Nanobody replacements against a Kamptonema tetratricopeptide repeat protein

The target is a tetratricopeptide repeat protein from Kamptonema, or possibly one domain of it: MKEEIEADYIKAERAYMQGEYAQAVAIIDLLAEKFPDCPSVHLFRGYIYGYGLEEYEIATQEYELVLTLAPHDQELVNNALRGTVYNETLLKVRQNQTRR

The starting nanobody, numbered sequentially rather than by an antibody scheme: QVQLQESGGGLVQAGGSLRLSCAASGGTTSLFRMGWFRQAPGKEREFVAASTVFARGTYYADSVRGRFTISRDNAKNTVYLEMNSLKPEDTAVYYCAAADAPFPGYYRESGYQFWGQGTQVTVSS

Every structure and outcome here is a computed view of the interface, not a laboratory measurement.

Does the binder with A55T in CDR2 and P104V in CDR3 retain, exceed or fall short of the binding of the starting design, the first reference? It is predicted to fall short. In the reference, A55 rests against target Y9 and E13, while P104 only grazes target Y16, Y21 and Y51. Branched threonine may crowd alanine's spot, but the variant has no reliable placement to confirm this.

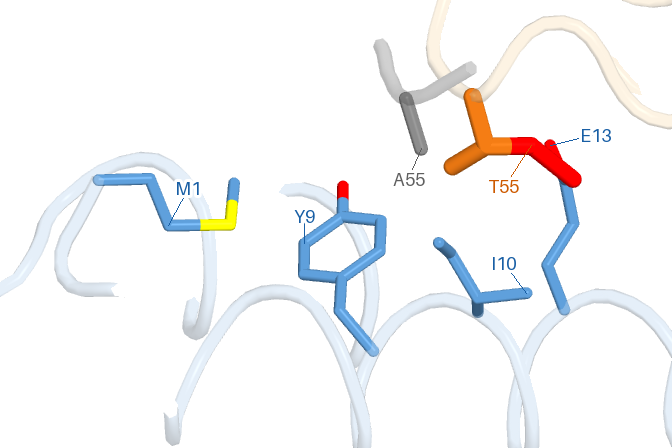
A55T near target Y9, I10 and E13, with the old side chain gray, the new one orange and target residues blue. Only one of the repeated predictions is pictured each time, with dashes for its possible hydrogen bonds; the description keeps to bonds found in a majority of the models.

Suppose P104V and Y106N, both in CDR3, were present. Would the nanobody become a poorer binder? Yes, a far poorer one in the prediction. Binder Y106 lies against target M17 and Q18, a surface that small, polar asparagine probably covers badly. The new contacts are uncertain, and P104V may share the blame.

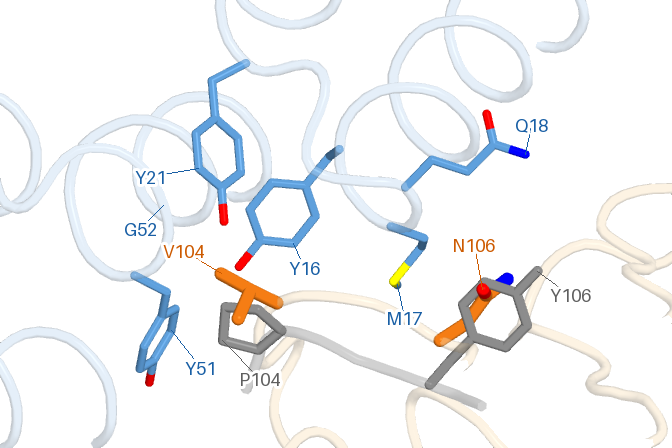
P104V and Y106N with target Y16, M17, Q18, Y21 and Y51.

Could the CDR3 replacements A101L and P102S weaken the interaction? Yes, they are expected to weaken it greatly. Binder A101 touches target Y51, while P102 nestles against target Y47 and Y51 and hydrogen bonds through its backbone to target Y16. No dependable complex emerges. Leucine may be too bulky, or serine may lack the rigidity and nonpolar surface that suit these rings.

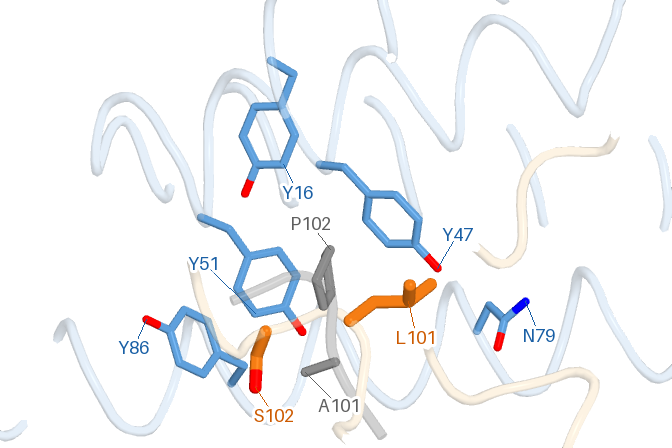
A101L and P102S laid onto the reference pose, near target Y16, Y47 and Y51.

What is the expected effect of F54E and G57N, both in CDR2? They are expected to enhance binding greatly. Binder F54 contacts target Y9, L43 and Y47; E54 keeps only Y9, adding a hydrogen bond to it. Where G57 hardly reaches target E13, N57 hydrogen bonds to target E13, R14 and the I10 backbone. Binder F32 moves from target Y47 to E13 and F44, binder S30 meets target E75, and binder R56 loses its salt bridge with target E6. Asparagine's amide, both donor and acceptor, plausibly helps, though neither replacement is tested alone. Both carry forward into the new reference.

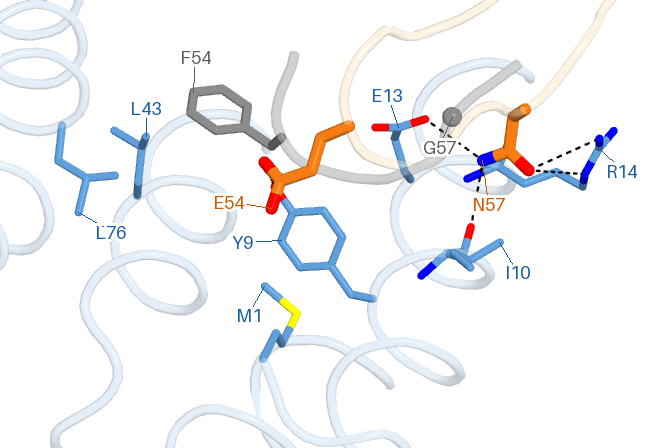
F54E and G57N with target Y9, I10, E13, R14 and L43.

How is binding affected by T29W in CDR1 and P104M in CDR3? Very negatively, according to the prediction. Binder T29 merely brushes target R82, and P104 now leans on target Y51. Added bulk or the loss of proline's constraint could be responsible, but the variant cannot be placed with confidence.

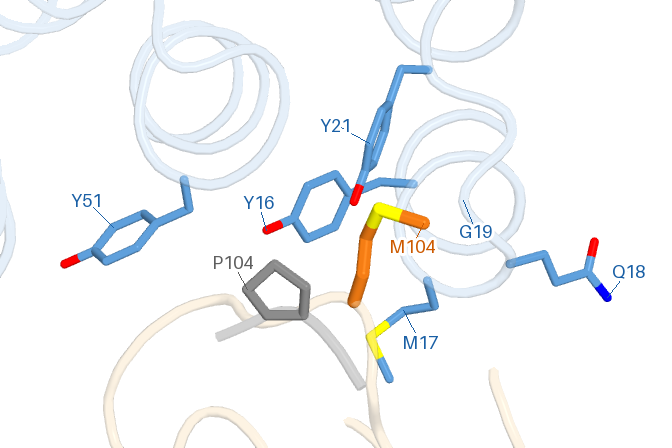
P104M laid onto the reference pose, near target Y16, Y21 and Y51.

How does the thermodynamic favorability of binding respond to S30N in CDR1 and F103R in CDR3? It is computed to go down. Binder F103 packs against target Y51 and Y86, whereas R103 only skims target Y16 and Y86. N30 loosens serine's contact with target E75, and binder E54 comes close to that same negative charge. Losing an aromatic ring among tyrosines is a likely cost.

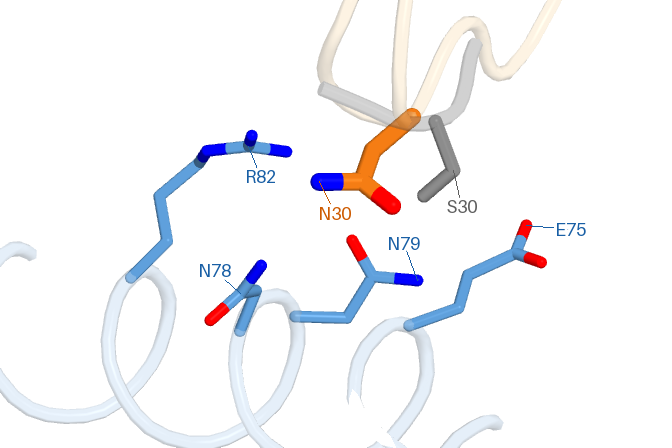
S30N with target E75, N78, N79 and R82.

Does a design with T29L in CDR1 and E54L in CDR2 match, exceed or fall short of the reference? Its predicted binding falls far short. Leucine cannot reproduce the side-chain hydrogen bonding of binder E54, which engages target Y9, and T29 has only a faint contact with target R82 to lose. Without a trustworthy pose, the contacts do not explain so large a drop.

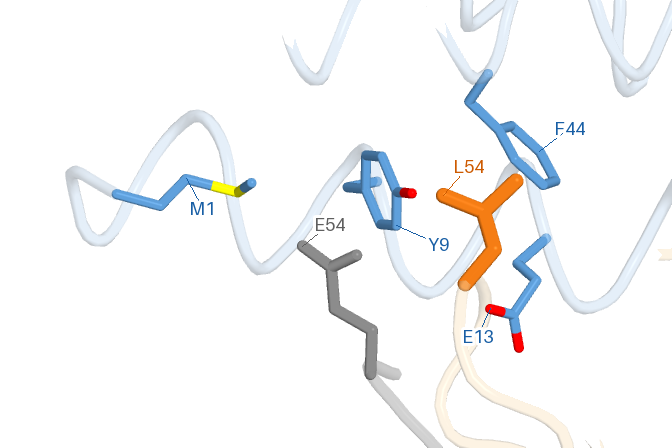
E54L laid onto the reference pose, near target Y9, E13 and F44.

Suppose the nanobody carried S30R in CDR1 and T52Y in CDR2. Would it bind more poorly? Yes, much more poorly, as modelled. Binder S30 touches target E75, while T52 hydrogen bonds to target E13 and sits against target M17. Tyrosine may not fit that compact site, although the variant's arrangement is unresolved and arginine may contribute.

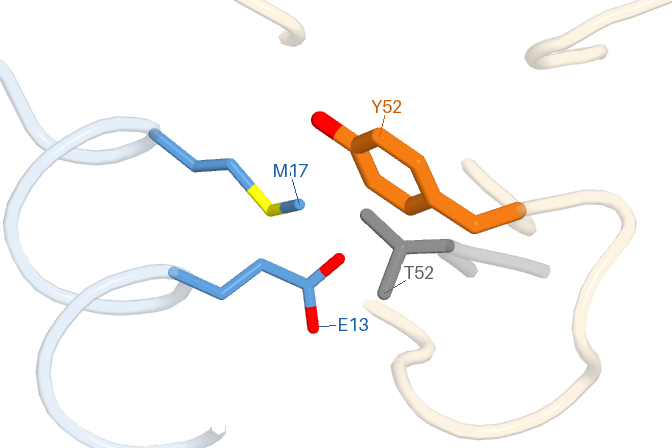
T52Y with target E13 and M17.

Could A55Y in CDR2 and Y106I in CDR3 weaken the interaction? Yes, it is predicted to weaken. Binder A55 contacts target I10 and E13; Y55 trades I10 for Y9. I106 stays against target M17 and adds a backbone hydrogen bond to it. Binder P104 gains target Y16 and Y21, but binder F32 leaves target E13 and M17 for Y47, and binder S30 loses target E75. The CDR1 losses may outweigh the gains.

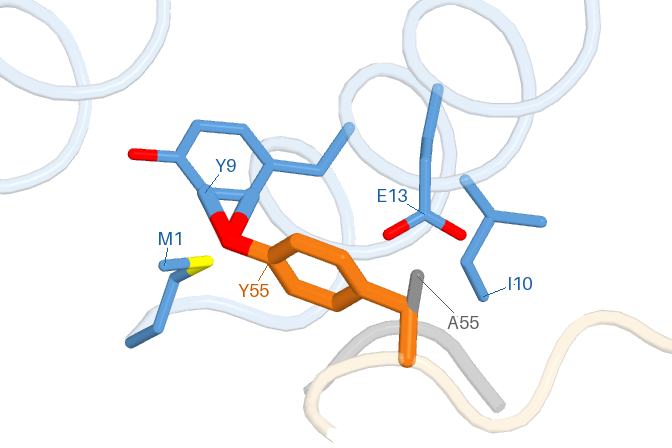
A55Y with target Y9, I10 and E13.

What effect should R33Y in CDR1 and P102F in CDR3 have? They are expected to diminish binding sharply. Binder R33 lies on target M17, and P102 fits among target Y16, Y47 and Y51. The design finds no convincing pose. This second setback involving P102 suggests that its compact ring matters, though each comes with another replacement.

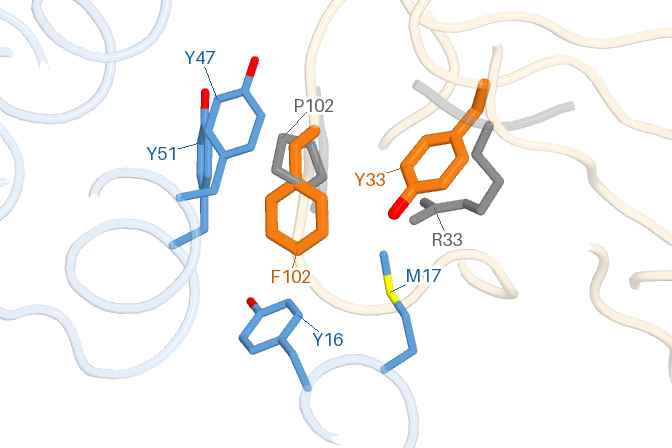
R33Y and P102F with target Y16, M17, Y47 and Y51.

How is binding affected by F32P in CDR1 and Y106M in CDR3? The predicted effect is strongly negative. Binder F32 spans target E13, M17 and F44, and Y106 also covers M17. The new contacts cannot be established, but both aromatic rings are gone, and proline may distort CDR1.

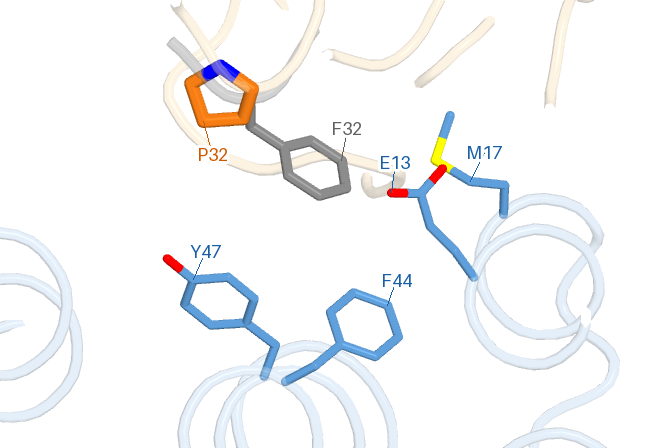
F32P laid onto the reference pose, near target E13, M17, F44 and Y47.

What happens to the favorability of binding with S30N in CDR1 and E54I in CDR2? It is computed to stay about the same, so the reference stands. N30 keeps serine's contact with target E75. I54 still rests on target Y9, without glutamate's hydrogen bond, and binder A55 joins it there. That bond thus seems dispensable, which points tentatively to G57N in the earlier gain, and to T29L in the loss with E54L. Tolerance of N30 likewise casts suspicion on F103R.

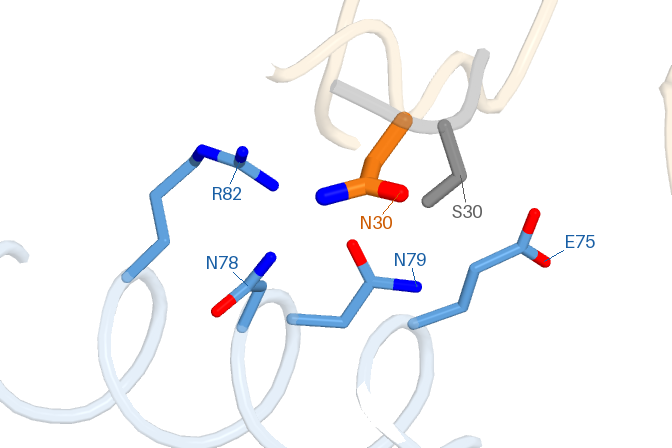
S30N beside target E75, N78, N79 and R82.

Does the variant with F32L in CDR1 and P104G in CDR3 retain, exceed or fall short of the reference's binding? It falls short in the prediction. L32 holds none of phenylalanine's contacts steadily, and G104 exchanges proline's contact with target Y51 for a backbone hydrogen bond to target Y16. The nanobody shifts, bonding its G105 backbone to target Y16 and M17 and its Y106 backbone to M17. This apparently fails to offset the losses, which include binder T52's hydrogen bond to target E13.

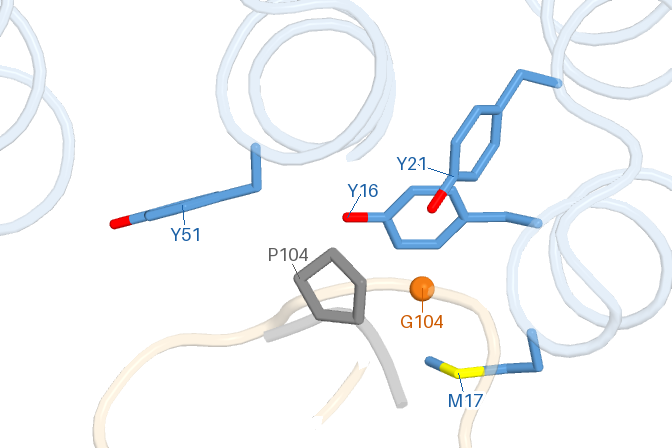
P104G with target Y16, M17, Y21 and Y51.

Suppose CDR1 carried F32A and R33H. Would this be a poorer binder? Yes, it is predicted to be far poorer. Both original residues touch target M17, and F32 also reaches target E13 and F44. No credible placement results. Alanine probably leaves a gap, consistent with the setbacks in the other designs that replace F32.

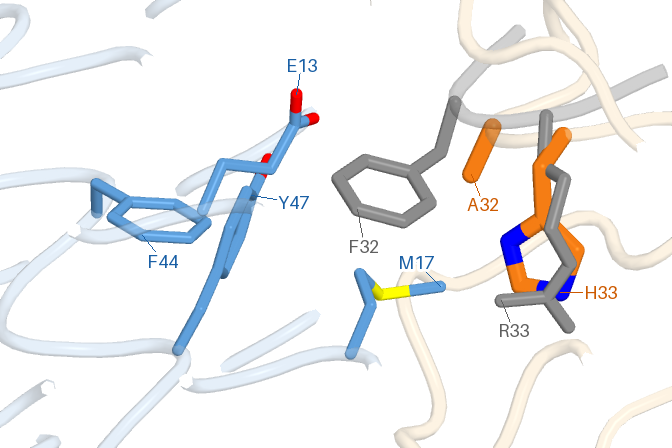
F32A and R33H with target E13, M17, F44 and Y47.

Could R33L in CDR1 and V53R in CDR2 weaken the interaction? Unlikely; they are predicted to strengthen it greatly. L33 preserves arginine's contact with target M17, offering methionine a nonpolar partner. V53 has no lasting target contact, whereas R53 forms a salt bridge with target E75. Binder A55 gains target Y9, although binder E54 approaches the like charge of E75. Either replacement could drive the improvement, and both enter the new reference.

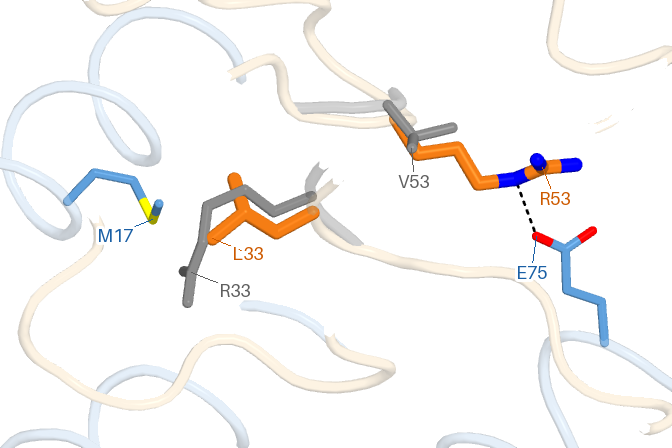
R33L and V53R with target M17 and E75.

What is the expected effect of S30G in CDR1 and P102E in CDR3? Binding is expected to diminish greatly. Binder S30 now hydrogen bonds to target E75, and glycine removes its hydroxyl. Glutamate puts a charge where P102 meets target Y16, Y47 and Y51, probably a poor match, though the resulting complex is too uncertain to show it.

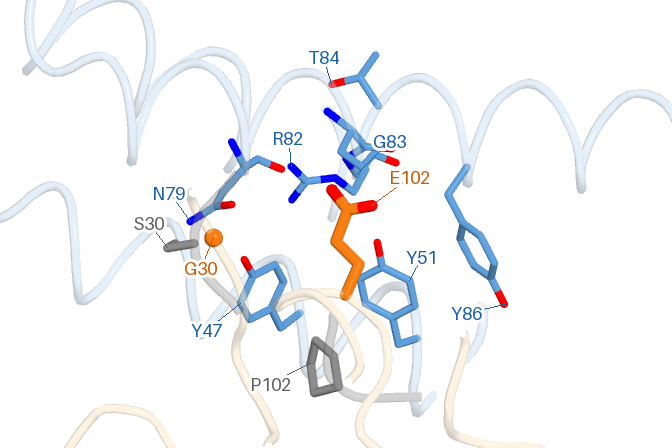
S30G and P102E laid onto the reference pose, near target Y47, Y51, N79, R82 and Y86.

The best design overall carries R33L, V53R, F54E and G57N. Its interface is confidently modelled, and it is predicted to bind far better than the start: QVQLQESGGGLVQAGGSLRLSCAASGGTTSLFLMGWFRQAPGKEREFVAASTREARNTYYADSVRGRFTISRDNAKNTVYLEMNSLKPEDTAVYYCAAADAPFPGYYRESGYQFWGQGTQVTVSS

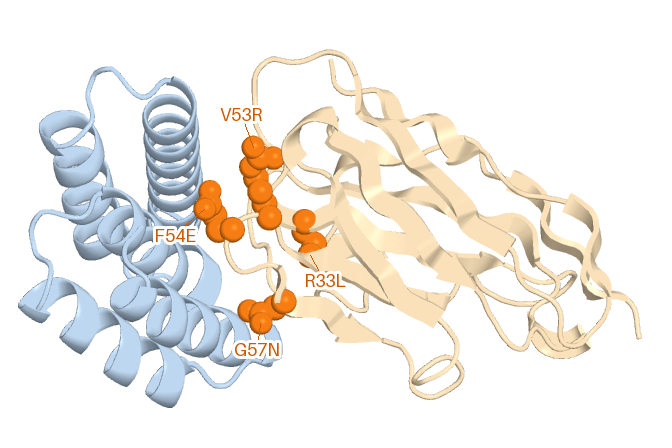
The whole final complex, with the target pale blue, the binder pale orange and side chains that differ from the start as orange spheres.

The predictions favor polar partners for the target's charged helical residues: binder T52 for target E13, N57 for target E13 and R14, R53 for target E75, and D100 for target R82. Around target M17 they favor nonpolar or aromatic cover from binder F32, L33, Y59 and Y106. Against the target's tyrosines Y16, Y47, Y51 and Y86, they favor a CDR3 with small A101, rigid P102 and aromatic F103. Binder position 54 appears to accept glutamate or isoleucine against target Y9, and position 30 serine or asparagine.

The predictions discourage replacing the binder's prolines at 102 and 104, removing its aromatic rings at 32, 103 and 106, or adding bulk at 29, 52 and 55. Because every design changes two residues together, these preferences for single positions remain inferences.